Minibinder variants against a DUF6262 family protein

The target is a DUF6262 family protein from Micrococcales.

Target sequence: MRTDNTHHLLAAARQRSEKARQQVEEALKQLDQTTQPATVSELARTAGVSRSWLYTQPDLLEQLQQRKLPGKTSPAGSSVR

Starting binder sequence: NFLNISEKEAERIIARAIREHAESTLLAYGSEESARDAAETGREVMERARRKGRVRILGAMLLPALENLPDSPEGRAIAIAAAFDAFEEFLDAQ

Predicted starting complex, target first:
Amino acid sequence: MRTDNTHHLLAAARQRSEKARQQVEEALKQLDQTTQPATVSELARTAGVSRSWLYTQPDLLEQLQQRKLPGKTSPAGSSVR
Amino acid sequence: NFLNISEKEAERIIARAIREHAESTLLAYGSEESARDAAETGREVMERARRKGRVRILGAMLLPALENLPDSPEGRAIAIAAAFDAFEEFLDAQ
């Protein structure tokens, strides 16, 4: 319980990481509205985070890959009257 | 010591890291687009290092990652990406 400097450093690092993750999640929402395929570089630019940092985040990369799948294209229920 | 690496040695190390990052990304995620983007990202970091006269520092930061690569492709891609990210944070703090 006497590790005040360590706790300050860890808390600051966690806050930076949580902010960066929030920025990526917001950017994913913005890219979803454009329906364009997006690269990791494009996601990083939209989010305002480092591309190299984003490559250290496999869960965020997986979210990007899932958005690139064409399941979001509206195939139109081809049974329109 | 990272100051003992010549610029030519550093460029060889960086080129190896770029190839390993792209290969490990392909193996981890099965996406040629992600592998190509990983290689392009590494090349752009190398170009930043050249403009700032920091090529030897980049090579010195990548070498330990290359010497201690994990066995899994995802672990290898993360380790290399972390070294590139640490270098870019160094540049951004200048």
């Amino acid at each position: 319980m006497r590790t005040d400097n360590t706790h300050h450093l860890l808390a600051a690092a966690r806050q930076r990481s949580e902010k960066a993750r929030q920025q990526v999640e917001e950017a994913l929402k913005q890219l979803d509205q454009t329906t364009q395929p997006a690269t990791v570089s494009e996601l990083a630019r939209t989010a305002g985070v480092s591309r190299s940092w984003l490559y250290t985040q496999p869960d965020l990369l997986e979210q990007l890959q899932q958005r690139k799948l064409p399941g979001k294209t509206s195939p139109a229920g081809s049974s329109v009257r | 010591n990272f100051l003992n690496i010549s610029e030519k040695e550093a460029e060889r190390i960086i080129a190896r890291a770029i190839r390993e990052h792209a290969e490990s990304t392909l193996l981890a995620y099965g996406s040629e687009e992600s592998a190509r983007d990983a290689a392009e990202t590494g090349r752009e970091v190398m170009e930043r290092a050249r403009r700032k006269g920091r090529v030897r520092i980049l090579g010195a930061m990548l070498l330990p990652a290359l010497e201690n690569l994990p066995d899994s492709p995802e672990g290898r891609a993360i380790a290399i990406a972390a070294a590139f990210d640490a270098f870019e944070e160094f540049l951004d703090a200048q």

All structures and shifts in binding here are computed, not measured.

Round 1. Introduce p.Ala38Glu and what you get is a predicted decline in binding. Ala38, in the binder's second helix, rests against target Tyr55 and hydrogen-bonds to it through the backbone. The variant has no reliable bound model, but a longer, charged side chain probably fits poorly against that ring. The starting design remains the current lead.

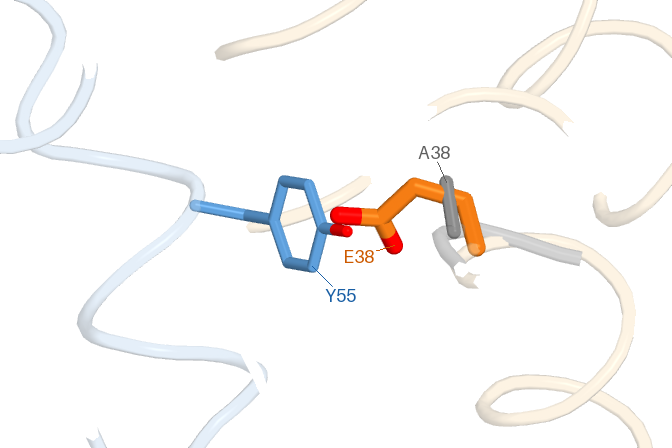
Binder p.Ala38Glu beside target Tyr55, overlaid on the earlier pose, with the old side chain gray, the new one orange and the target blue. The close-ups each come from a single predicted structure, whose polar contacts are dashed; the description keeps to bonds found in a majority of the models.

Round 2. Here is the call for p.Thr41Trp/p.Ile78Asp: predicted binding is down. Binder Thr41, in the second helix, grazes target Ser41, Arg51, Ser52 and Tyr55, while Ile78, in the fourth, leans on target Pro58. No dependable pose emerges. Crowding by tryptophan or a charge against nonpolar proline could be responsible, and the pair is dropped.

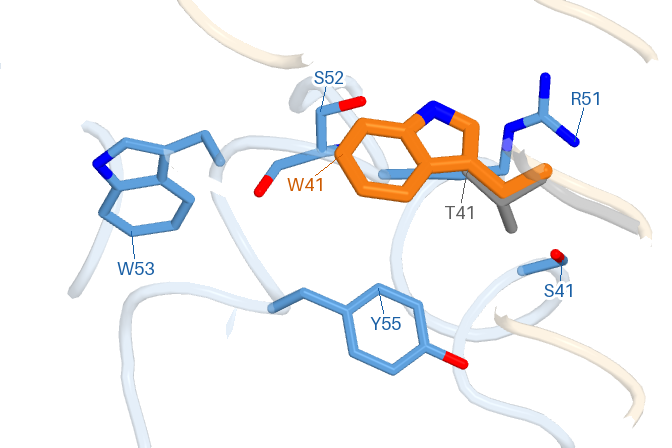
Binder p.Thr41Trp overlaid on the earlier pose, with target Ser41, Arg51, Ser52, Trp53 and Tyr55.

Round 3. Assessed p.Asp85Asn; the binder is predicted to outperform the current lead. In the fourth helix, Asp85 lies against target Ser52 and Trp53 and hydrogen-bonds to the Trp53 backbone. Asparagine keeps these contacts and adds a hydrogen bond to Ser52, plausibly because an amide can donate as well as accept. Target Arg51 also gains a salt bridge with binder Asp37 and a hydrogen bond with binder Thr41. The change is carried forward.

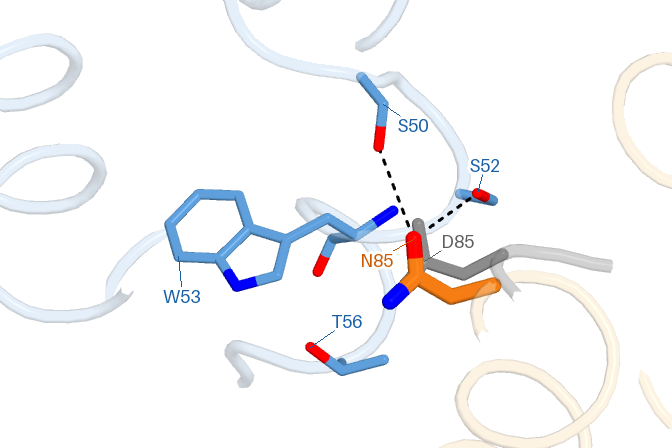
Binder p.Asp85Asn with target Ser50, Ser52, Trp53 and Thr56.

Round 4. Introduce p.Ala38Met and modelled binding declines. The variant cannot be placed with confidence. Methionine is uncharged, which suggests that size matters where alanine meets target Tyr55. Alanine stays.

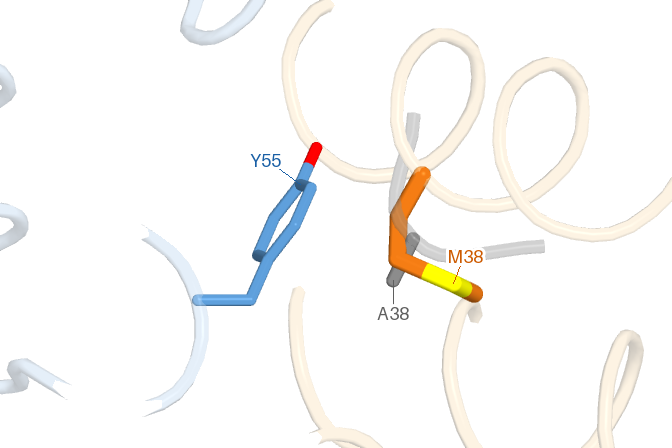
Binder p.Ala38Met beside target Tyr55.

Round 5. The call for p.Asp37Ile/p.Ala38Val: predicted binding is sharply down. Binder Asp37 hydrogen-bonds to target Ser41 and Tyr55 and pairs with Arg51, none of which an isoleucine side chain can do. Valine adds branched bulk beside the same tyrosine. No trustworthy pose results, and the blame cannot be divided. Neither change is kept.

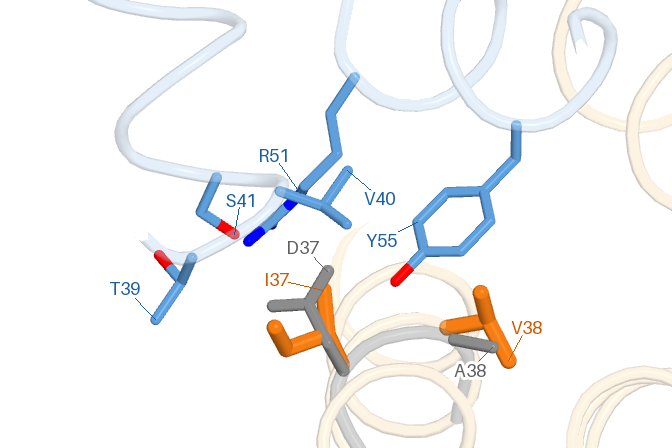
Binder p.Asp37Ile/p.Ala38Val overlaid on the earlier pose, with target Thr39, Val40, Ser41, Arg51 and Tyr55.

Round 6. Assessed p.Ala81Trp; the binder falls far below the current lead in predicted binding. Ala81, in the fourth helix, tucks against target Tyr55 and Thr56. The variant's placement is uncertain, but a space suited to a methyl group probably cannot hold an indole. The change is dropped.

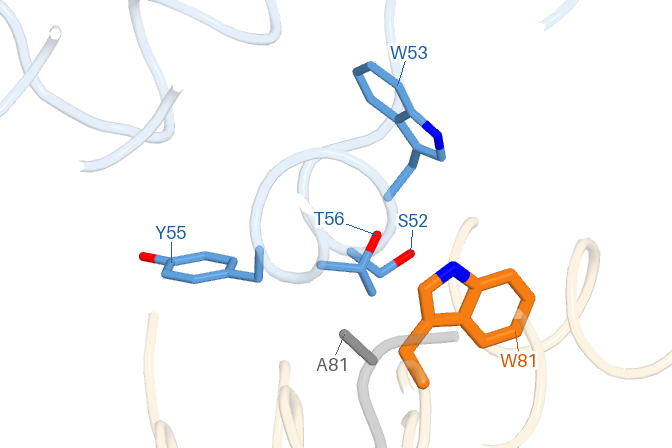
Binder p.Ala81Trp with target Ser52, Trp53, Tyr55 and Thr56.

Round 7. Introduce p.Glu74Lys and what you get is a computed improvement in binding. Glu74, in the binder's fourth helix, touches target Pro58 but sits near the like charge of target Glu62. Lysine keeps the proline contact and forms a salt bridge with Glu62, apparently turning repulsion into attraction. This becomes the current lead.

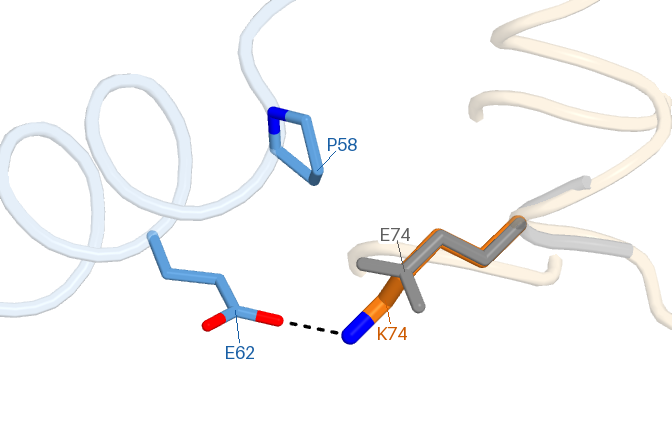
Binder p.Glu74Lys with target Pro58 and Glu62.

Round 8. Here is the call for p.Asp37Asn: predicted binding is flat. The residue gives up its hydrogen bonds to target Ser41 and Tyr55, its packing against Tyr55 and its salt bridge with Arg51, settling against target Val40 instead. The contacts do not explain why this costs so little. Aspartate stays.

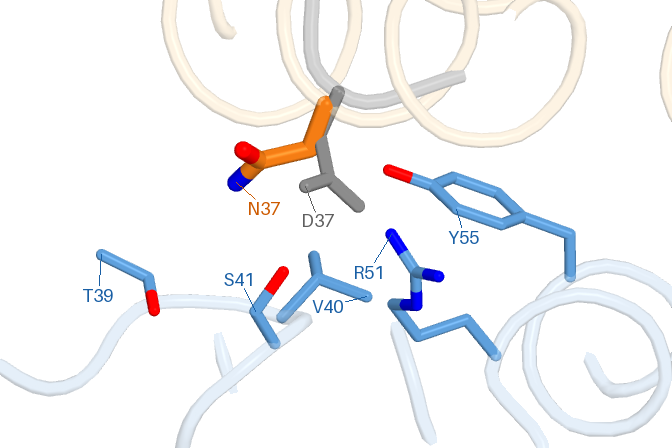
Binder p.Asp37Asn with target Thr39, Val40, Ser41, Arg51 and Tyr55.

Round 9. Assessed p.Thr41Asp/p.Glu44Gln; the binder is expected to underperform the current lead by a wide margin. Both second-helix residues hold target Arg51, Thr41 by a hydrogen bond and Glu44 by a salt bridge, and Thr41 also presses against target Arg51 and Ser52. No reliable complex emerges. Glutamine lacks the bridging charge and aspartate lacks threonine's methyl group, so either may contribute. Both are discarded.

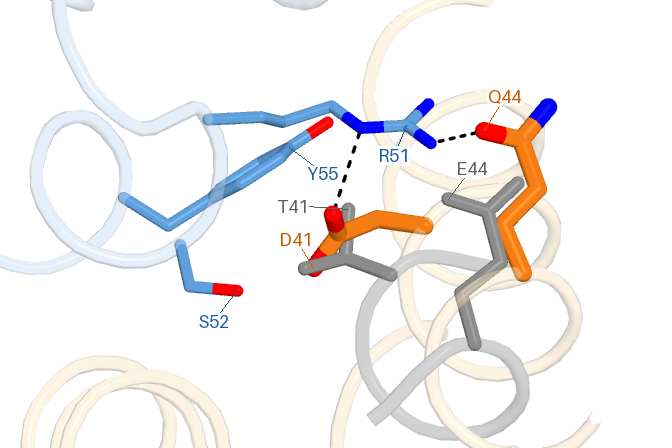
Binder p.Thr41Asp/p.Glu44Gln with target Arg51, Ser52 and Tyr55.

Round 10. Introduce p.Lys74Asn and the prediction is weaker binding. The short, neutral side chain loses the salt bridge to target Glu62 and only brushes Pro58, although binder Thr41 gains contact with target Tyr55. This suggests that lysine's charge and reach help beyond simply removing a repulsion. Lysine stays.

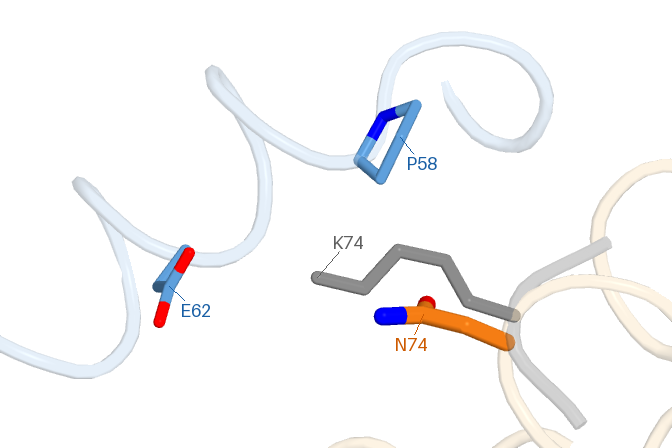
Binder p.Lys74Asn with target Pro58 and Glu62.

Round 11. The call for p.Ser31Asn/p.Glu88Asp: computed binding is down. Binder position 31, in a loop, hardly reaches target Gln65 before or after, and position 88, in the fourth helix, keeps its hydrogen bond to target Ser52. The contacts leave the decline unexplained, and the pair is set aside.

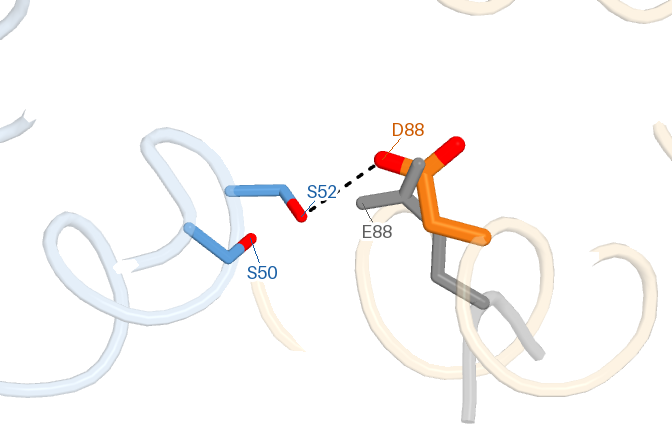
Binder p.Glu88Asp with target Ser50 and Ser52.

Round 12. Assessed p.Glu40Asp; the binder is predicted to perform like the current lead. Either acid at this second-helix position only skims target Arg51, which probably makes its length unimportant. Binder Asp37 gains packing against target Ser41 without evident benefit. Glutamate stays.

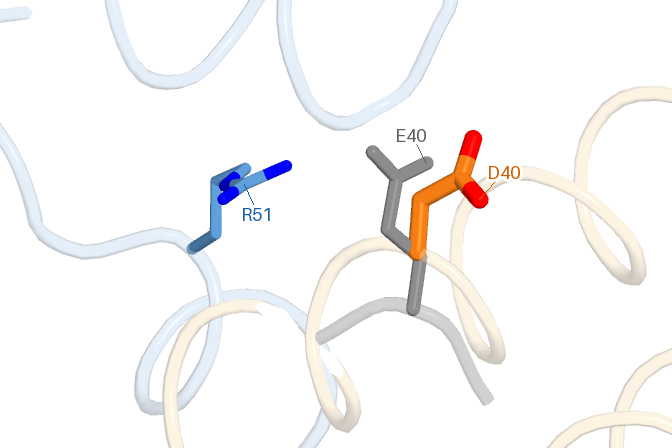
Binder p.Glu40Asp beside target Arg51.

Round 13. Introduce p.Ala38Trp and what you get is a decline in modelled binding. Tryptophan preserves both the backbone hydrogen bond and the packing with target Tyr55. However, binder Thr41 loses contact with target Ser52, and binder Ala81 with target Thr56, as though the bulk eases the surfaces apart. Alanine is retained.

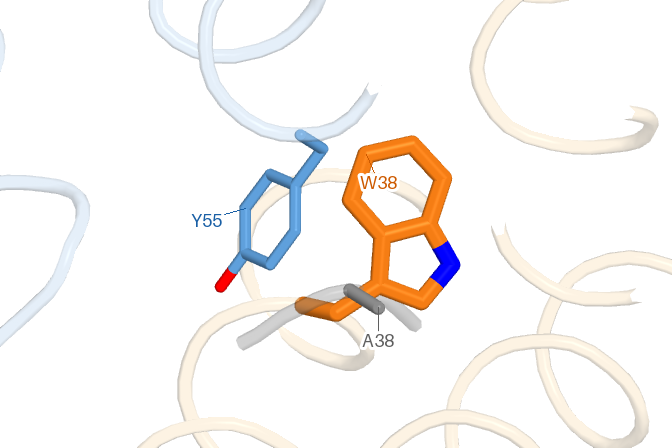
Binder p.Ala38Trp beside target Tyr55.

Round 14. Here is the call for p.Ile78His: predicted binding is flat. Histidine trades isoleucine's contact with target Pro58 for packing against Thr56 and a hydrogen bond to its backbone. Binder Asp37 gains packing with target Ser41, while target Ser52 loses its packing with binder Thr41 and its hydrogen bond with binder Asn85. Gains and losses seem to cancel, and isoleucine stays.

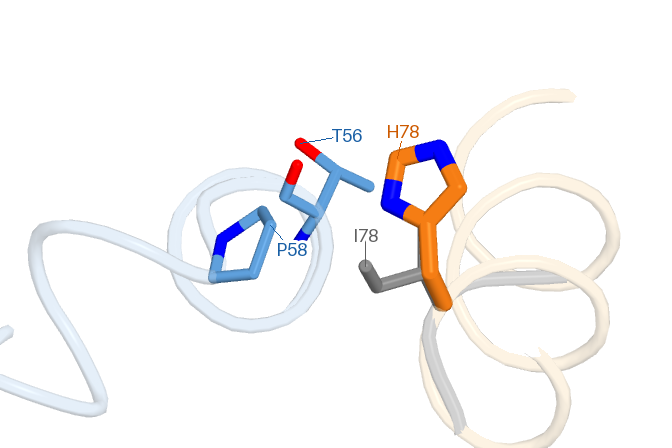
Binder p.Ile78His with target Thr56 and Pro58, the old binder overlaid on the new pose.

Round 15. Assessed p.Ala81Leu; the binder is predicted to trail far behind the current lead. As with tryptophan here, no convincing pose is found. Leucine is nonpolar like alanine, so lack of room against target Tyr55 and Thr56 is the likely cause. The change is dropped.

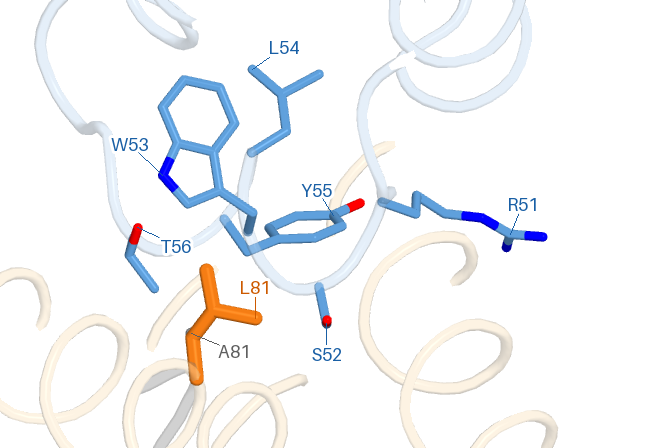
Binder p.Ala81Leu overlaid on the earlier pose, with target residues Arg51 through Thr56.

Round 16. Introduce p.Ser34Thr/p.Ala77Val and predicted binding improves. In the second helix, Thr34 keeps serine's backbone hydrogen bond to target Tyr55 but loses the bond to Gln65. In the fourth, Val77 reaches Tyr55, where alanine has no lasting contact. Target Thr56 now meets binder Ile78 instead of Ala81, and binder Asn85 loses its bond to the target Trp53 backbone. Extra nonpolar cover for the tyrosine may explain the gain, but neither change is tested alone. Both are kept.

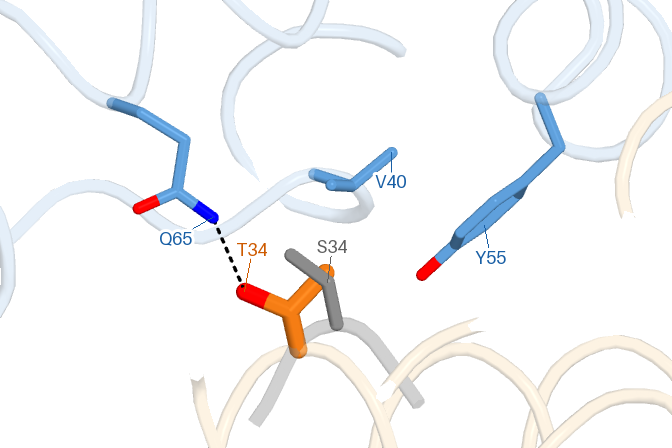
Binder p.Ser34Thr with target Val40, Tyr55 and Gln65.

The best design overall carries p.Ser34Thr/p.Glu74Lys/p.Ala77Val/p.Asp85Asn. It is predicted to bind far better than the start, with a confidently modelled interface.

Final binder sequence: NFLNISEKEAERIIARAIREHAESTLLAYGSEETARDAAETGREVMERARRKGRVRILGAMLLPALENLPDSPKGRVIAIAAAFNAFEEFLDAQ

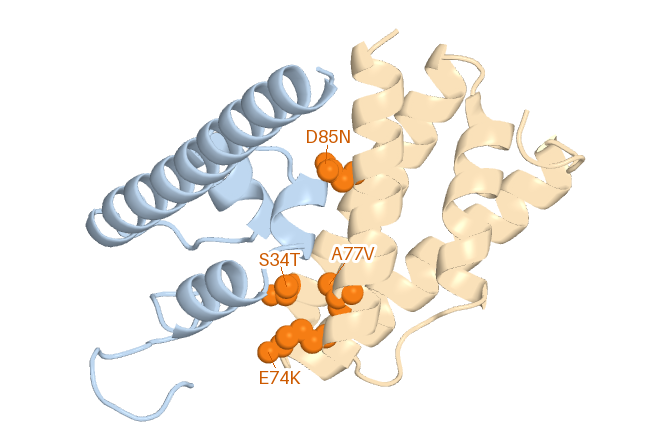
The whole final complex, with the target pale blue, the binder pale orange and side chains that differ from the start as orange spheres.

The predictions favor a binder that closely surrounds target Tyr55, using His21, Ala38, Val77 and Ala81 for packing and the backbone at positions 34 and 38 for hydrogen bonds. Binder positions 38 and 81 do best as alanine: every larger residue tried is predicted to weaken binding, severely so at 81.

Around that center, the models favor a long, positive side chain at binder position 74 for target Glu62, and an amide at 85 for target Ser50, Ser52 and Trp53. They also support keeping binder Thr41 and Glu44 by target Arg51, and binder Glu88 by target Ser52, though that evidence comes from paired changes. The binder tolerates asparagine at 37, aspartate at 40 and histidine at 78 without predicted gain. The clearest things to avoid are bulk at 38 or 81 and a negative charge facing target Glu62.